A minibinder against the acetolactate synthase small subunit

The surface this binder covers is a largely helical patch on the acetolactate synthase small subunit from Eubacteriales, with nonpolar side chains in the middle and charged ones around the rim. The binder, 63 residues long, lays two helices across it. All structures and binding effects described here come from computation, and none has been measured.

Target sequence, possibly one domain of the protein: MTQTISVLVENRAGVLNRITGLFARRAFNIESLAVGVTDDKNISRITIIVDSGNNVVEQVEKQLNKLVDVIKVRTLDEKSLIGRELIITKVSTTAKTRQDVSNLCQIMGARIADITSTTMTLELSDTPERVDLFESLLRPFSILEVARTGVIAVQKGSGKI

Starting binder sequence: RLTISVSPSNEDEKRAALDEALEQLAELYRESGEISFEEFRDGLQALSAWSRSDALSFTYEFN

Computed backbone of the complex, before any changes:
Amino acid sequence: MTQTISVLVENRAGVLNRITGLFARRAFNIESLAVGVTDDKNISRITIIVDSGNNVVEQVEKQLNKLVDVIKVRTLDEKSLIGRELIITKVSTTAKTRQDVSNLCQIMGARIADITSTTMTLELSDTPERVDLFESLLRPFSILEVARTGVIAVQKGSGKI
Amino acid sequence: RLTISVSPSNEDEKRAALDEALEQLAELYRESGEISFEEFRDGLQALSAWSRSDALSFTYEFN
């Protein structure tokens, strides 16, 4: 079972190091971590995906709240969140397979960001499940590299963190 | 003969059905090895054509 934790932090040097140090010392199983600045340049938002039961999530929240730079911690409701991840991937193509990869992009809603005589660079922003599907459908072609951001998420509705 | 079949009730459900069919195609190739790379490409082309069509149902048989 995976859960999504949203964290607001002061955007200061060393903050991420202190958070990752906490996870290392506590052996928390973190599946992904994504960081970006908010509309306030002094505040960053971290999205953490954990594969754990509720007790572990409560421990993660409690330990994060002890850090001086942490402003707020909230576990999102998995049934009412909007979560997205970006994948950028480069595949090796031939004249024979180029149309197949193009067709896959059209089906999945991916963009072709670059084309050379031997490669195609593709991007998709979607749910992590659809990003996983896209990557799995690309495996039969020769994948040269993959970059994934990890998930970012917000809660549906009028509330905020 | 192996088949992929999905029958969405309306156009709004066609996107989810397309994802389901793509998952079946990936499973047949990657997990079971029951289809070849050329059969995988043929299936993908058929799904691409269906996605652009007005048809609601899709059935595809592999050789």

Each design is made from the best so far, called the incumbent, and compared with it. The starting binder is the first incumbent.

The first design carries p.Leu44Trp, in the binder's second helix, where the leucine rests against target Leu104 and Phe141. By the model, it is much less likely to bind. No reliable placement on the target emerges, which suggests that the large, rigid indole does not fit the space leucine occupies.

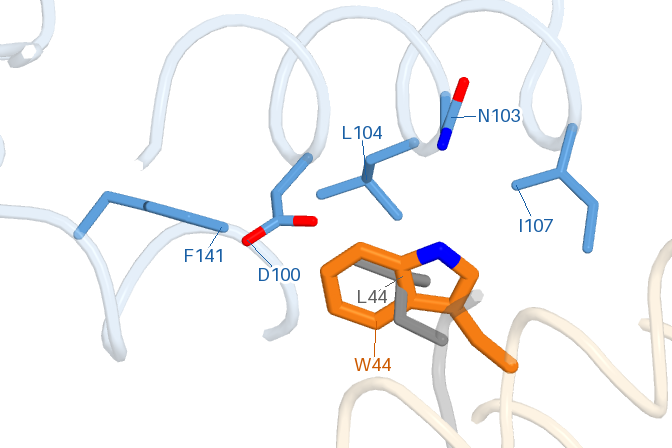
Binder p.Leu44Trp near target Leu104 and Phe141, with the old side chain gray, the new one orange and target residues blue. In every panel, a dashed line is a polar contact in that particular model; the text follows the consensus of the predictions, so the two can differ.

One turn earlier in that helix, p.Phe40Met replaces a ring that contacts target Leu137, Pro140 and Phe141. The mutation is computed to be strongly unfavorable, and the binder's position becomes uncertain. Methionine is also nonpolar, but its flexible chain probably cannot stand in for a broad, flat ring.

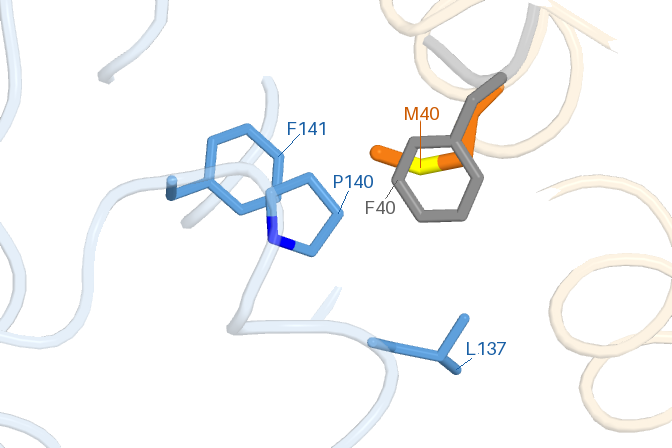
Binder p.Phe40Met with target Leu137, Pro140 and Phe141.

Further along the second helix, p.Arg52Asn changes an arginine that only grazes target Asn103 and Gln106. The model finds binding about as likely as before, and the incumbent stays. Asparagine just brushes Gln106, so neither length nor positive charge seems to matter much at this edge.

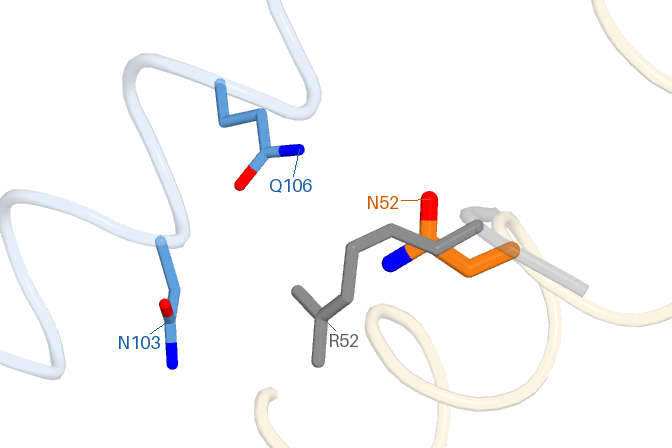
Binder p.Arg52Asn with target Asn103 and Gln106.

Binder Phe37, early in the second helix, lies against target Pro140 and Phe141. With p.Phe37Leu, the design is less likely to bind, by the model. Leucine keeps Pro140 but no longer reaches Phe141. Target Lys96 also loses its salt bridge with binder Glu38 and its packing with binder Arg41. The smaller side chain may leave this end of the helix less firmly seated.

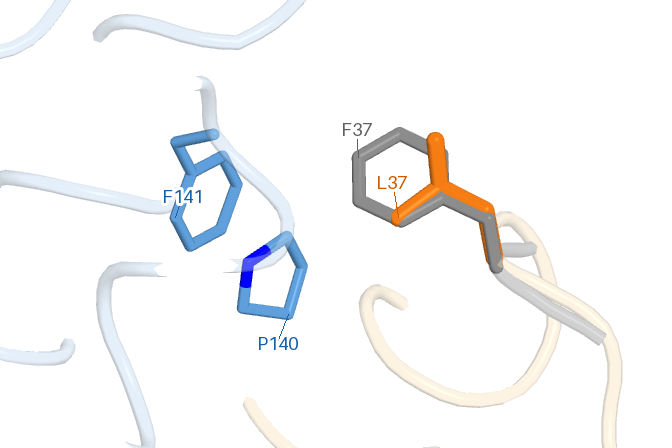
Binder p.Phe37Leu with target Pro140 and Phe141.

In the binder's first helix, p.Leu18Tyr alters a leucine that sits against target Ile107. This is computed to be highly unfavorable. The model cannot settle on a bound arrangement, plausibly because an aromatic ring is too bulky or the wrong shape for the site.

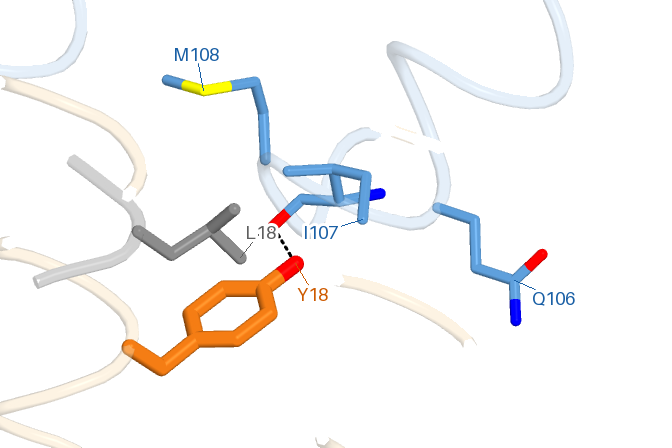
Binder p.Leu18Tyr with target Gln106, Ile107 and Met108.

Its neighbor in the binder, Asp19, forms a salt bridge with target Arg130 and touches Leu133. The mutation p.Asp19Ile lowers the modelled likelihood of binding. Isoleucine packs against Met108 and Arg130, and the surrounding contacts shift: binder Arg15 gains a hydrogen bond to the Met108 backbone, and binder Leu22 trades Leu133 for Leu104 and Met108. Binder Tyr29 leaves Pro140, and the Glu38 salt bridge goes too. The added packing apparently does not repay the lost charge pairing and the rearrangement.

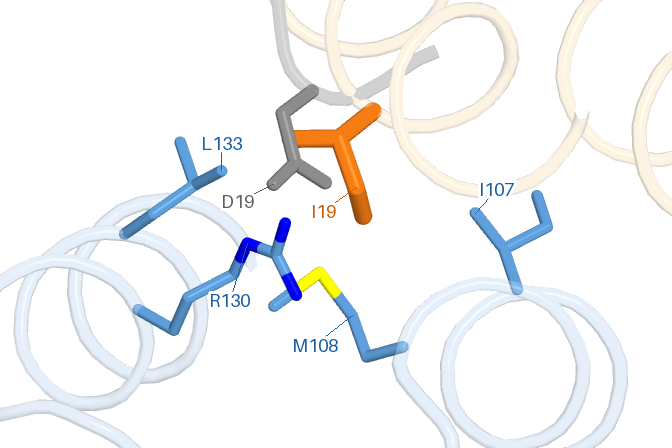
Binder p.Asp19Ile with target Ile107, Met108, Arg130 and Leu133.

The next design, p.Leu44Val, returns to the binder leucine that touches target Leu104 and Phe141. Computed binding is less likely than for the incumbent. Valine holds Leu104 but falls short of Phe141, and binder Glu38 and Arg41 lose side-chain contacts with target Lys96. Taken with tryptophan, this suggests a site sized for leucine, although valine's poorer fit to helices could contribute.

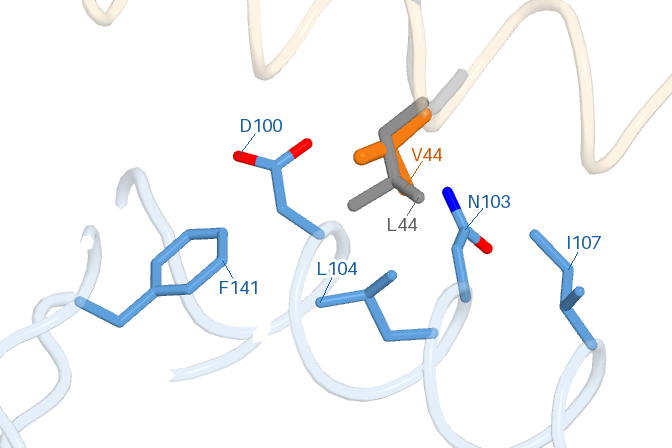
Binder p.Leu44Val with target Asp100, Asn103, Leu104, Ile107 and Phe141.

Late in the first helix, p.Tyr29Phe removes the hydroxyl from a binder ring that lies on target Pro140. The change is computed to be unfavorable. Phenylalanine still meets Pro140, and the only contact lost is the salt bridge from binder Glu38 to target Lys96. The contacts do not reveal why the hydroxyl would matter.

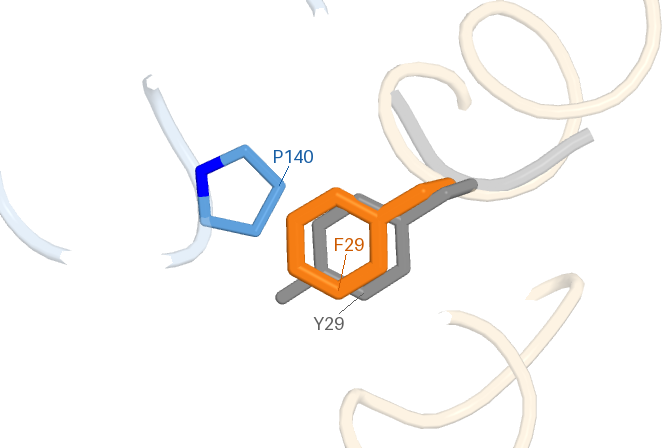
Binder p.Tyr29Phe with target Pro140.

With p.Leu18Phe, the binder leucine beside target Ile107 is exchanged again. By the model, binding becomes far less likely, and no dependable complex is predicted. Since phenylalanine fares as poorly as tyrosine, the ring they share is a likelier obstacle than tyrosine's hydroxyl.

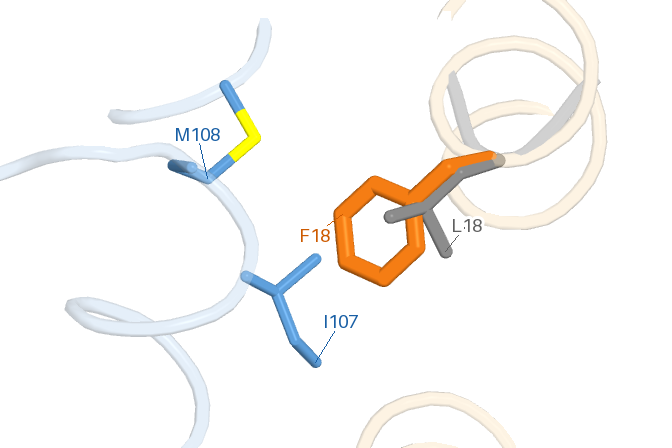
Binder p.Leu18Phe, laid onto the earlier design's pose, with target Ile107 and Met108.

Binder Ser9 sits in a loop and makes no consistent contact with the target. The mutation p.Ser9Lys is computed to be roughly neutral and is not kept. Lysine finds no lasting partner either, as might be expected away from the interface.

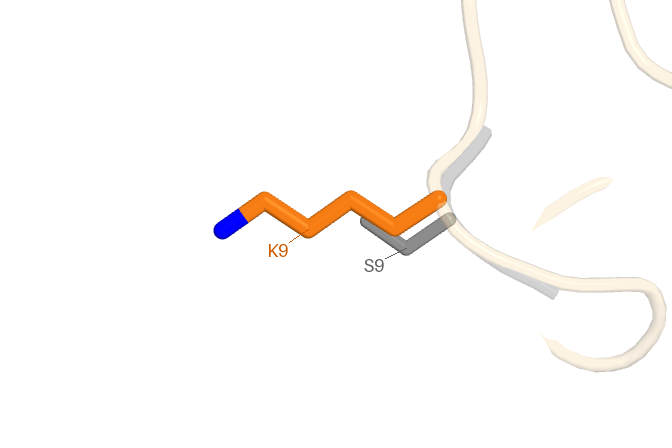
Binder p.Ser9Lys, with no target residue close enough to be drawn.

In the middle of the first helix, p.Leu22Thr changes a binder residue nestled among target Ile107, Leu133 and Leu137. The design is much less likely to bind, according to the model, which gives it no trustworthy position on the target. Short, polar threonine probably leaves a gap and places a hydroxyl among groups that cannot hydrogen bond to it.

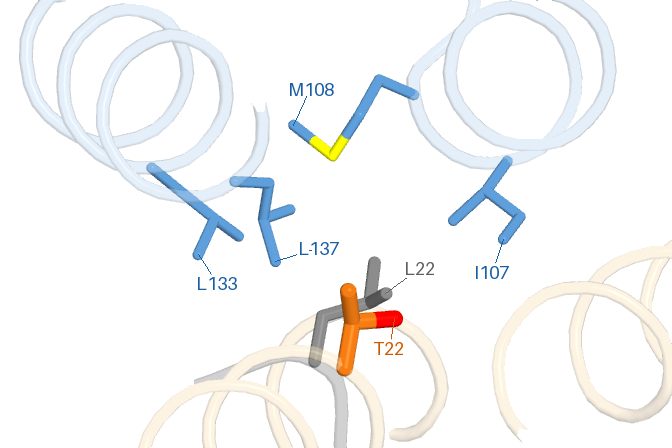
Binder p.Leu22Thr with target Ile107, Met108, Leu133 and Leu137.

The mutation p.Arg52Gln revisits the binder arginine that skims target Asn103 and Gln106. Predicted binding is essentially unchanged, so arginine remains. Glutamine makes a hydrogen bond to Gln106, while the salt bridge between binder Glu38 and target Lys96 disappears. An exposed hydrogen bond often adds little, because water can satisfy the same groups.

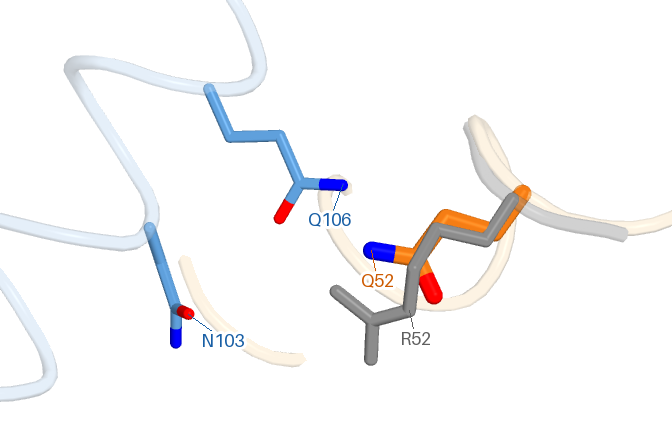
Binder p.Arg52Gln with target Asn103 and Gln106.

Next, p.Phe37Glu replaces the binder ring that covers target Pro140 and Phe141. Its computed effect is strongly unfavorable, leaving the binding mode unresolved. A carboxylate is costly to bury against nonpolar groups. The order of phenylalanine, then leucine, then glutamate suggests that this site rewards both nonpolar character and ring-sized coverage.

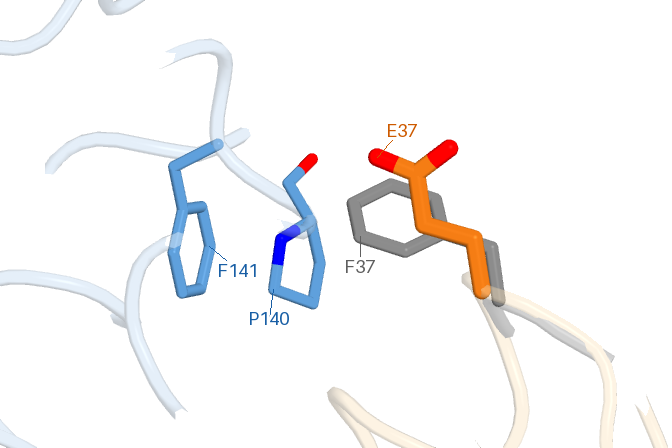
Binder p.Phe37Glu with target Pro140 and Phe141.

Binder Glu23, in the first helix, leans on target Leu133, and p.Glu23Lys reverses its charge. This design is more likely to bind, by the model, and becomes the incumbent. Lysine touches Leu133 as glutamate did, and binder Leu22 loses its contact with Ile107, so the contacts do not explain the gain. One possibility is a better charge balance on a helix rich in acidic residues.

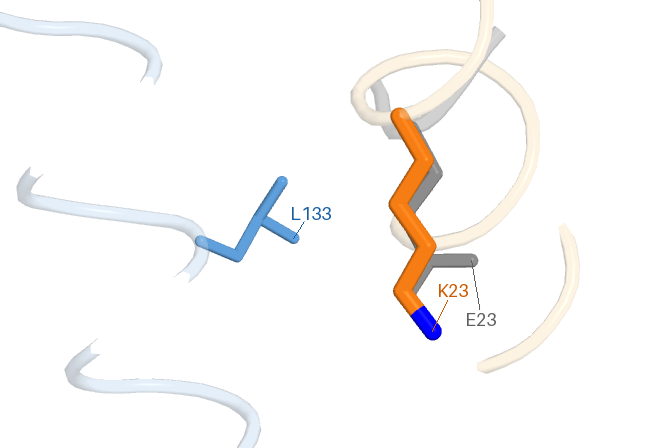
Binder p.Glu23Lys with target Leu133.

On the incumbent carrying Lys23, p.Arg30Asn changes an arginine late in the first helix that lies close to target Arg139, another positive charge. The mutation is computed to be favorable and is carried forward. Asparagine packs against Arg139 and hydrogen bonds to the backbone of target Ser136. Binder Ala26 now meets Ser136 too, while binder Lys23 leaves Leu133 and binder Ser48 leaves Asn103. A short, neutral amide probably relieves repulsion and lets this end of the helix settle closer.

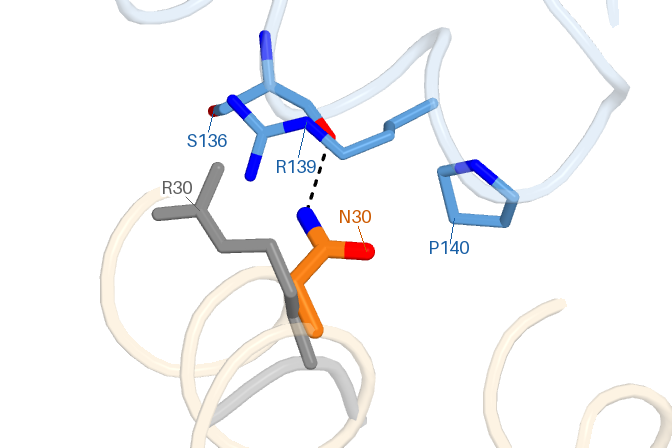
Binder p.Arg30Asn with target Ser136, Arg139 and Pro140.

In the second helix, p.Glu38Asp shortens an acidic binder residue that paired with target Lys96 at the start but has no persistent partner in the incumbent. The model sees little difference in the likelihood of binding, and glutamate stays. Aspartate has no persistent partner either, suggesting that the interface does not depend on this pairing.

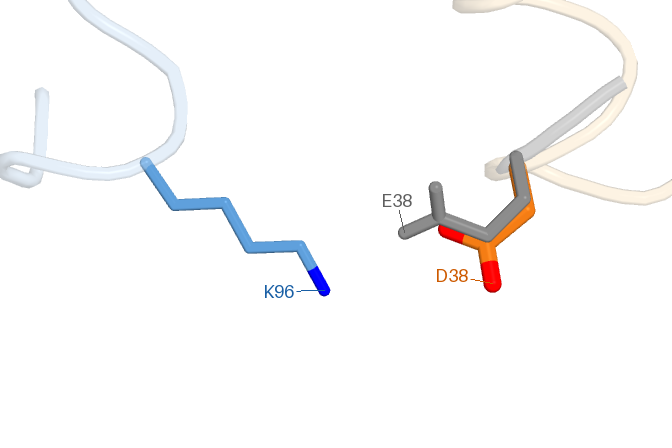
Binder p.Glu38Asp with target Lys96.

The best design overall carries p.Glu23Lys and p.Arg30Asn. By the model, it is far more likely to bind than the starting binder, and its interface is predicted with confidence.

Final binder sequence: RLTISVSPSNEDEKRAALDEALKQLAELYNESGEISFEEFRDGLQALSAWSRSDALSFTYEFN

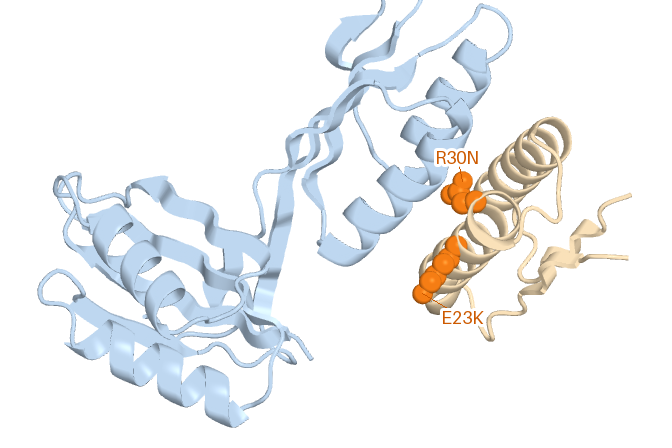
The whole final complex, with the target pale blue, the binder pale orange and the side chains changed by p.Glu23Lys and p.Arg30Asn as orange spheres.

For this target, the predictions favor a closely fitted nonpolar core. Binder positions 37 and 40 prefer phenylalanine over target Pro140 and Phe141, with tyrosine at 29 alongside Pro140. Leucine suits position 18 against target Ile107, position 22 against Leu133 and Leu137, and position 44 against Leu104 and Phe141.

Around that core, the predictions favor aspartate at binder position 19 to pair with target Arg130, lysine at 23, and a short, neutral polar residue such as asparagine at 30, beside target Ser136 and Arg139. Binder Arg41 bridges to target Asp100 and bonds to the Lys96 backbone, though its importance is untested. Positions 9, 38 and 52 tolerate the substitutions tried. The predictions argue against aromatic rings at binder positions 18 and 44, smaller, more flexible or polar replacements in the core, giving up the salt bridge at 19 for nonpolar packing, and a positive charge facing target Arg139.